Engineer: The target is an ArnR1-like winged helix-turn-helix domain-containing protein from Thermosphaera aggregans, possibly just one domain of it.

Target sequence: MFKTGRQEWRFLTTSRKNRCIHDIVYEILTVLHRNGEMRKTALCLSANLPMDRCTSVLKLLESYGLICETPDKRVKLYRICERGYMYLGLYVKLRETLPYLKQGRR

Starting minibinder, 93 residues: DPERERKIRYMSRALDSIQDSLDDIGRIVKSAPPDIRREATEHLDDLRDQLRNNQRFLRKIAKGGDEDDLEDLAEYIKLLREVARELRDEIRS

The predicted pose of the binder on its target:
Amino acid sequence: MFKTGRQEWRFLTTSRKNRCIHDIVYEILTVLHRNGEMRKTALCLSANLPMDRCTSVLKLLESYGLICETPDKRVKLYRICERGYMYLGLYVKLRETLPYLKQGRR
Amino acid sequence: DPERERKIRYMSRALDSIQDSLDDIGRIVKSAPPDIRREATEHLDDLRDQLRNNQRFLRKIAKGGDEDDLEDLAEYIKLLREVARELRDEIRS
Repeated sequence: MFKTGRQEWRFLTTSRKNRCIHDIVYEILTVLHRNGEMRKTALCLSANLPMDRCTSVLKLLESYGLICETPDKRVKLYRICERGYMYLGLYVKLRETLPYLKQGRR
Repeated sequence: DPERERKIRYMSRALDSIQDSLDDIGRIVKSAPPDIRREATEHLDDLRDQLRNNQRFLRKIAKGGDEDDLEDLAEYIKLLREVARELRDEIRS
């Protein structure tokens, strides 16, 4: 039985084939919330996204203010912003209202 | 740049080694009890997806990524190797 601290095993996300955009956004924000500031490549690898798709998603999230560039002129680092924290809270509430909450792990 | 090319070759060999490890794990999983087999297969499939993404990132970075990208990927390859080892150890325990 796999009941060790390996629950963090899945920090690298679920299968990409079964993720809708809301799941992808939630995972990106969760990774940033957990790890703080991250470079694009590290973030994309953590979310298990191809670089081109990840770049597009990050641009979208930045444009909406869910993630922000940390003020460090030498290296572009992303961090979660206030709207991103709001999104995390709303996402959890949305999942709690869905009839298939038990199945939302997929 | 010869140093960069050497790093890329090393990382490619590391990914190949991880692929071999995951293939070995696949064989071990087939012999496991049903409960363990089901759970281990999910983890194995997740690791295979991550390996494929790491391989794609290496190809893209090799074409034009900067050194920071290469170092980020290198750290992630090390993590992937460690997680594969942990999966193997848990199946055998």

Where is the site?

Analyst: It spans helical target residues, including W9, L12, T41 and L45, and loop residues such as R16, R39 and N48. The binder faces it with helices 2 and 3. All structures and outcomes here are computed, with no experimental check.

Engineer: What does the binder mutant E39D/E42K/D68N do?

Analyst: It ranks about the same, so the parent sequence, our best so far, stays. Positions 39 and 42 on helix 2 have no stable contact before or after. On helix 3, N68 rests against target R39, which D68 only grazes. The pose shifts and binder H43 meets target R10, without net benefit.

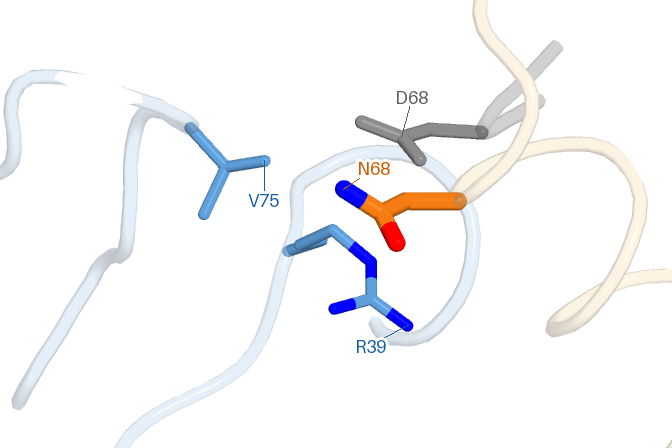
D68N near target R39 and V75, with the old side chain gray, the new one orange and target residues blue. These views use one predicted model apiece and draw its polar contacts as dashes; the description keeps to bonds found in a majority of the models.

Engineer: And N53L/R56Y/F57W, on helix 2?

Analyst: Predicted binding is weaker, with no reliable placement. In the parent, N53 hydrogen-bonds to target N48 and the L49 backbone, F57 nestles among target T41, C44, L45, P50 and M51, and R56 has no lasting contact. Leucine cannot make those bonds and tryptophan may be too bulky, but the effects aren't separable.

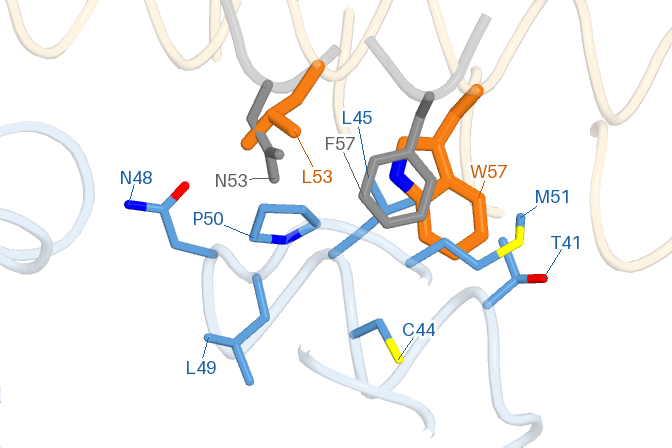
F57W and N53L with target T41, C44, L45 and N48 through M51.

Engineer: How about V83T, on helix 3?

Analyst: It is predicted to improve binding and is carried forward. V83 just brushes target W9, and the more polar threonine has no consistent partner, so the contacts don't explain the gain.

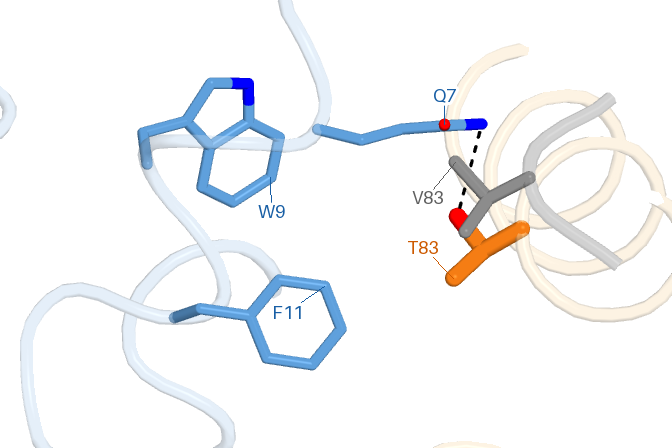
V83T beside target Q7, W9 and F11.

Engineer: What about E82D, next door?

Analyst: Predicted binding is essentially unchanged, and E82 stays. The shorter aspartate loses a salt bridge to target R6, suggesting that this pairing contributes little.

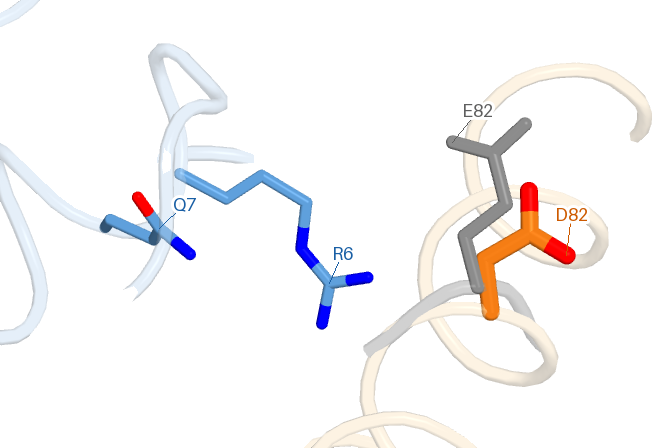
E82D beside target R6 and Q7.

Engineer: What happens with K60E/D68K/Y76E?

Analyst: This mutant ranks better and becomes the parent. On helix 2, position 60 loses contact with target M51 and a salt bridge to target D52. Position 68 still touches target R39. On helix 3, Y76 lies against target W9, A42, L45 and S46 and hydrogen-bonds to the A42 backbone, whereas E76 keeps only L45. These losses don't account for the improvement, and no single swap can be credited.

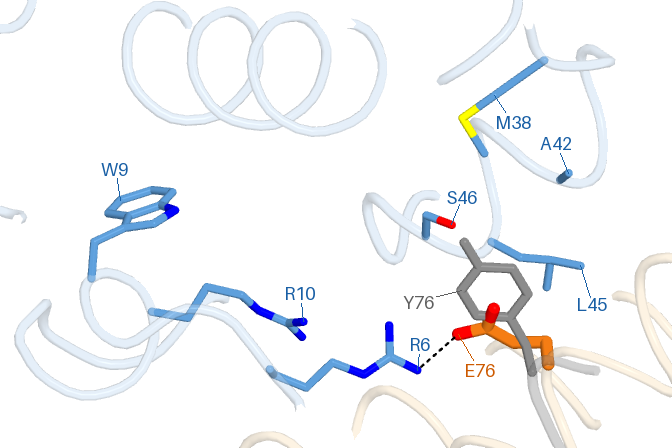
Y76E with target R6, W9, R10, M38, A42, L45 and S46.

Engineer: And F57L alone?

Analyst: It is predicted to bind far worse, and the binder has no dependable pose. Leucine is still hydrophobic, but probably lacks the broad, flat surface needed to span the target patch from T41 to M51.

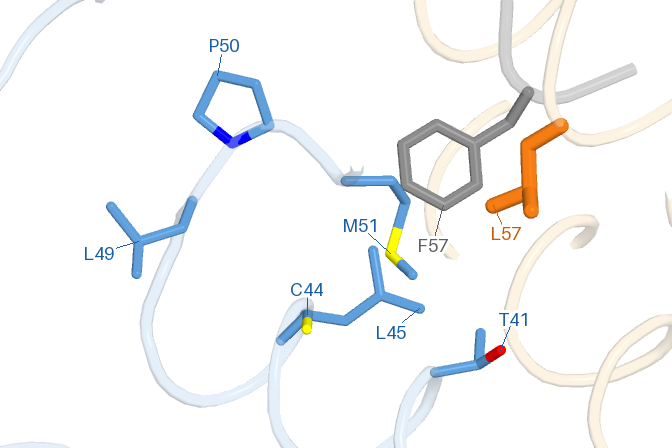
F57L among target T41, C44, L45, L49, P50 and M51.

Engineer: How does D49S/F57L/E76F fare?

Analyst: Predicted binding is much weaker, and the placement is uncertain. Serine removes the charge behind D49's salt bridge from helix 2 to target K17, while F76 puts a ring where E76 touches target L45. F57L alone could explain the drop, so we learn little about the others.

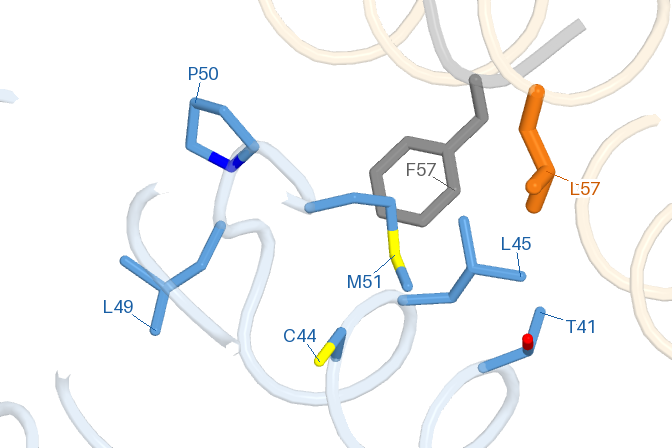
F57L with target T41, C44, L45, L49, P50 and M51.

Engineer: What does Q50Y do, on helix 2?

Analyst: It ranks worse. Tyrosine keeps glutamine's contact with target N48, reaches target L12 and hydrogen-bonds to the target S46 backbone. The pose shifts, bringing binder H43 onto target F2, and binder D46 and L47 onto target F11. The added contacts leave the decline unexplained.

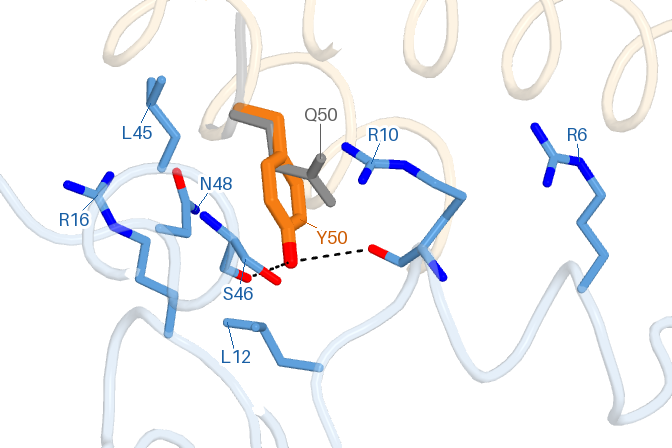
Q50Y with target R6, R10, L12, R16, L45, S46 and N48.

Engineer: And N54S/F57H/E90M?

Analyst: It is predicted to impair binding severely, leaving no trustworthy pose. In the parent, N54 on helix 2 skims target L45, and E90 on helix 3 touches target F2. The smaller, more polar histidine plausibly suits F57's largely nonpolar patch poorly, though that swap isn't isolated.

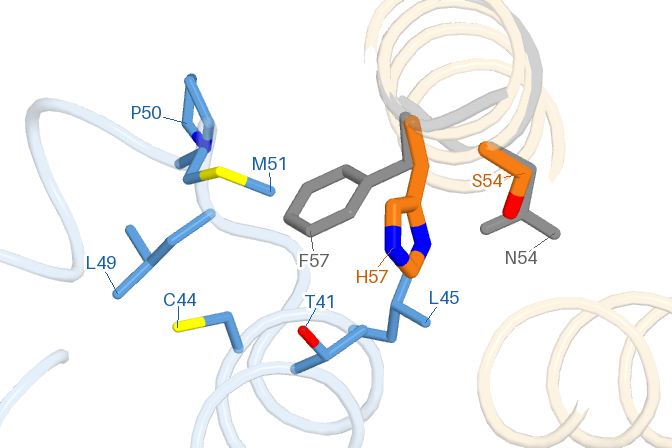
F57H and N54S overlaid on the parent's pose, with target T41, C44, L45 and L49 through M51.

Engineer: What about A40V/F57L/L87Y?

Analyst: It ranks far worse, with the docking unresolved. Neither A40 on helix 2 nor L87 on helix 3 has a stable target partner in the parent, so losing the F57 ring is the likeliest cause.

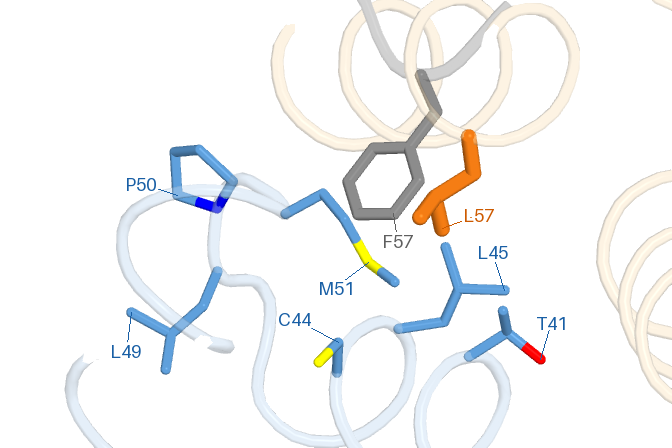
F57L against target T41, C44, L45, L49, P50 and M51.

Engineer: And H43V/D49S/F57L?

Analyst: This is predicted to weaken binding greatly, and no clear pose emerges. It replaces helix 2's H43, which leans on target F11, and removes the charge paired with target K17. Again, F57L may be enough to explain it.

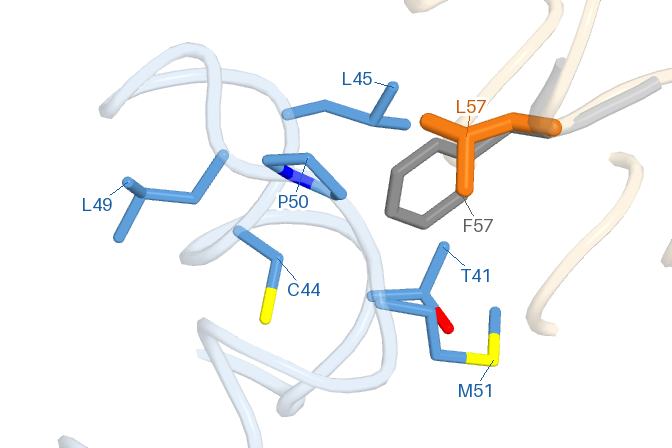
F57L overlaid on the parent's pose, with target T41, C44, L45 and L49 through M51.

Engineer: How does Q50N/D72E/L87F compare?

Analyst: It is predicted to bind much worse. N50 still meets target N48, and F87 gains target F11. On helix 3, the longer E72 keeps the salt bridge to target R39 and bonds to the target A42 backbone, but leaves target T41. In the shifted pose, binder D49 bonds to target N48 and binder E90 meets target W9. No contact clearly explains so large a loss.

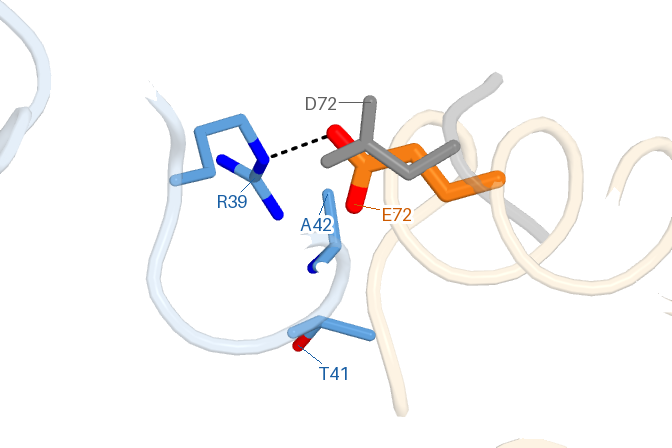
D72E with target R39, T41 and A42.

Engineer: What of E39P/D72S/E86D?

Analyst: Predicted binding is far weaker, without a settled pose. Parent E39 only grazes target F11, and E86 on helix 3 has no regular partner. Proline may distort helix 2, and S72 cannot form a salt bridge with target R39. Either could matter.

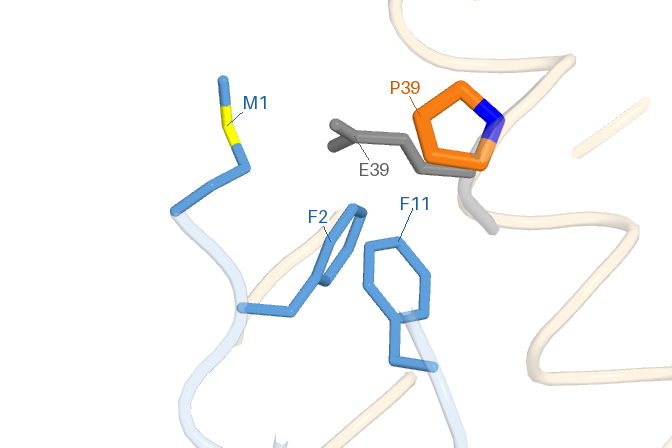
E39P overlaid on the parent's pose, near target M1, F2 and F11.

Engineer: And E39I/A40V/L73F?

Analyst: The mutant ranks much worse and cannot be placed reliably. Positions 39 and 40 have little target contact to lose, but their new beta-branched residues suit helices less well. On helix 3, L73 sits against target L45, where phenylalanine might crowd the fit.

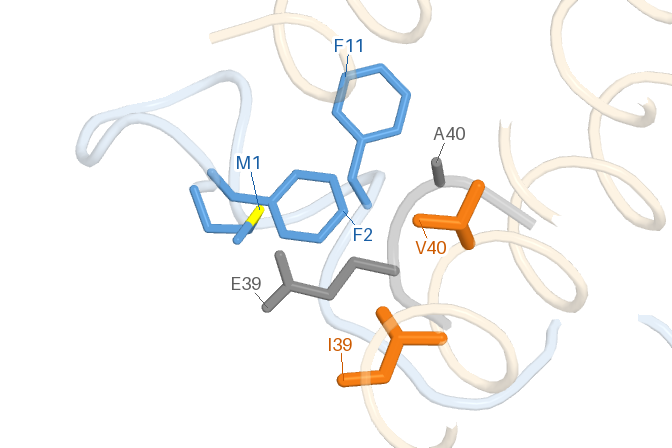
E39I and A40V near target M1, F2 and F11.

Engineer: What does E60R do?

Analyst: It is predicted to impair binding sharply, and the pose becomes uncertain. E60 has no persistent contact, so the contacts offer no explanation. Positive charge alone seems insufficient, since earlier parents dock with lysine here.

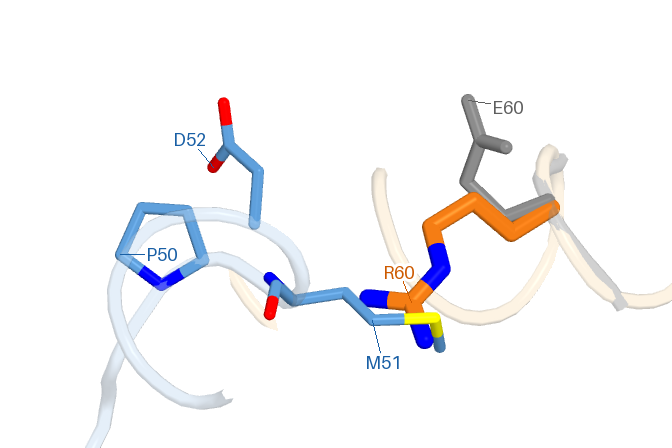
E60R overlaid on the parent's pose, beside target P50, M51 and D52.

Engineer: How about E39P/R52E/D69S?

Analyst: It ranks far worse, with no convincing placement. R52E on helix 2 could relieve repulsion from target K17. However, proline may disrupt that helix, and serine may not preserve the hydrogen bond from D69 on helix 3 to target T41.

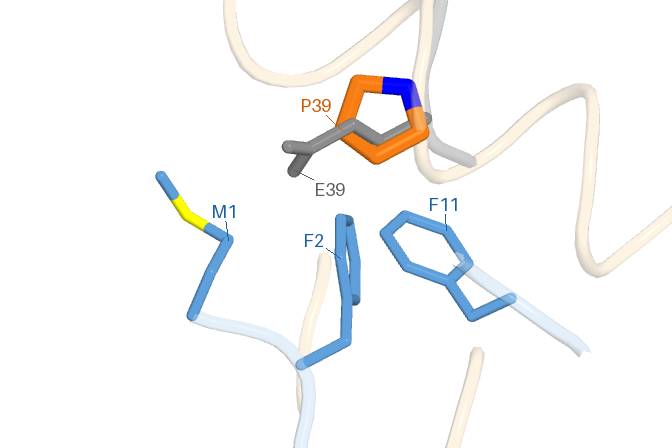
E39P overlaid on the parent's pose, with target M1, F2 and F11.

Engineer: And D46S/Q50Y/E76F?

Analyst: It is predicted to strengthen binding and becomes the parent. On helix 2, binder S46 trades a salt bridge with target R16 for hydrogen bonds to the target L12 and T14 backbones. Y50 contacts target L12, R16 and N48, bonding to R16 and the target S46 backbone. F76 covers target F2, L12, L45 and S46, where glutamate reaches only L45.

The pose shifts: binder H43 bonds to the target T13 backbone, binder L47 meets target L12, and binder R52 moves away from target K17. Since Q50Y alone ranks worse, tyrosine seems to need one or both companions. Perhaps the small serine lets helix 2 settle closer.

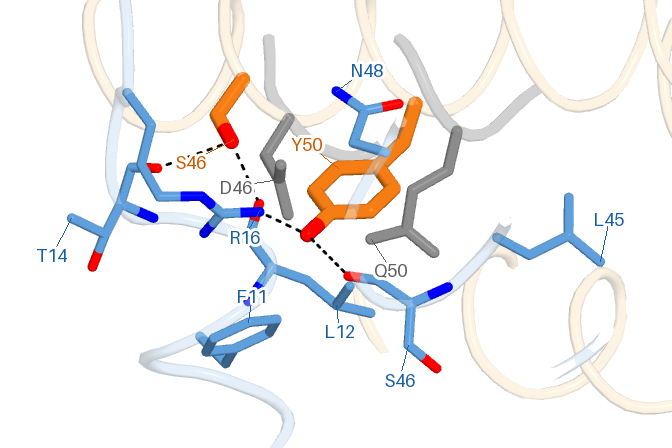
Q50Y and D46S with target F11, L12, T14, R16, L45, S46 and N48.

Engineer: Which design is best overall?

Analyst: That one, carrying D46S/Q50Y/K60E/D68K/Y76F/V83T relative to the start. It ranks far better than the starting design, with a confidently predicted interface.

Final sequence: DPERERKIRYMSRALDSIQDSLDDIGRIVKSAPPDIRREATEHLDSLRDYLRNNQRFLREIAKGGDEKDLEDLAEFIKLLRETARELRDEIRS

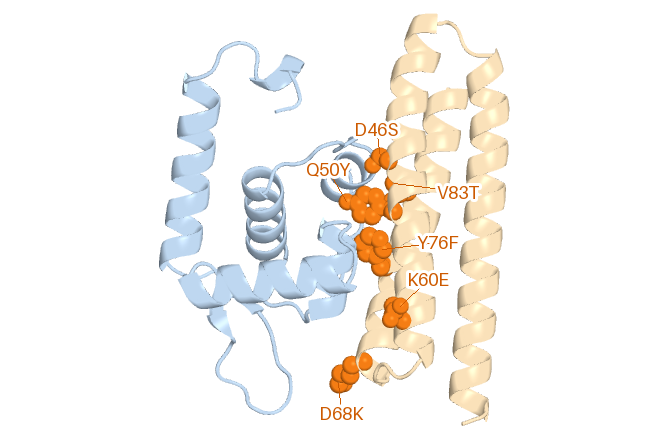
The final complex, target pale blue and binder pale orange, with side chains that differ from the start as orange spheres.

Engineer: So what does this target want from a binder?

Analyst: The predictions most clearly favor phenylalanine at binder position 57, against the target patch around L45, P50 and M51. They also favor a small polar S46 with aromatic Y50 and F76, as a set around target L12, and threonine over valine at 83.

The best model retains binder N53 bonding to the target L49 backbone, D69 bonding to target T41, D72 pairing with target R39, and hydrophobic L73 against target L45, though none is tested alone.

The predictions argue against F57L, E60R and Q50Y by itself. Proline at 39 and other replacements at 57 or 72 also look risky, although they appear only in combinations.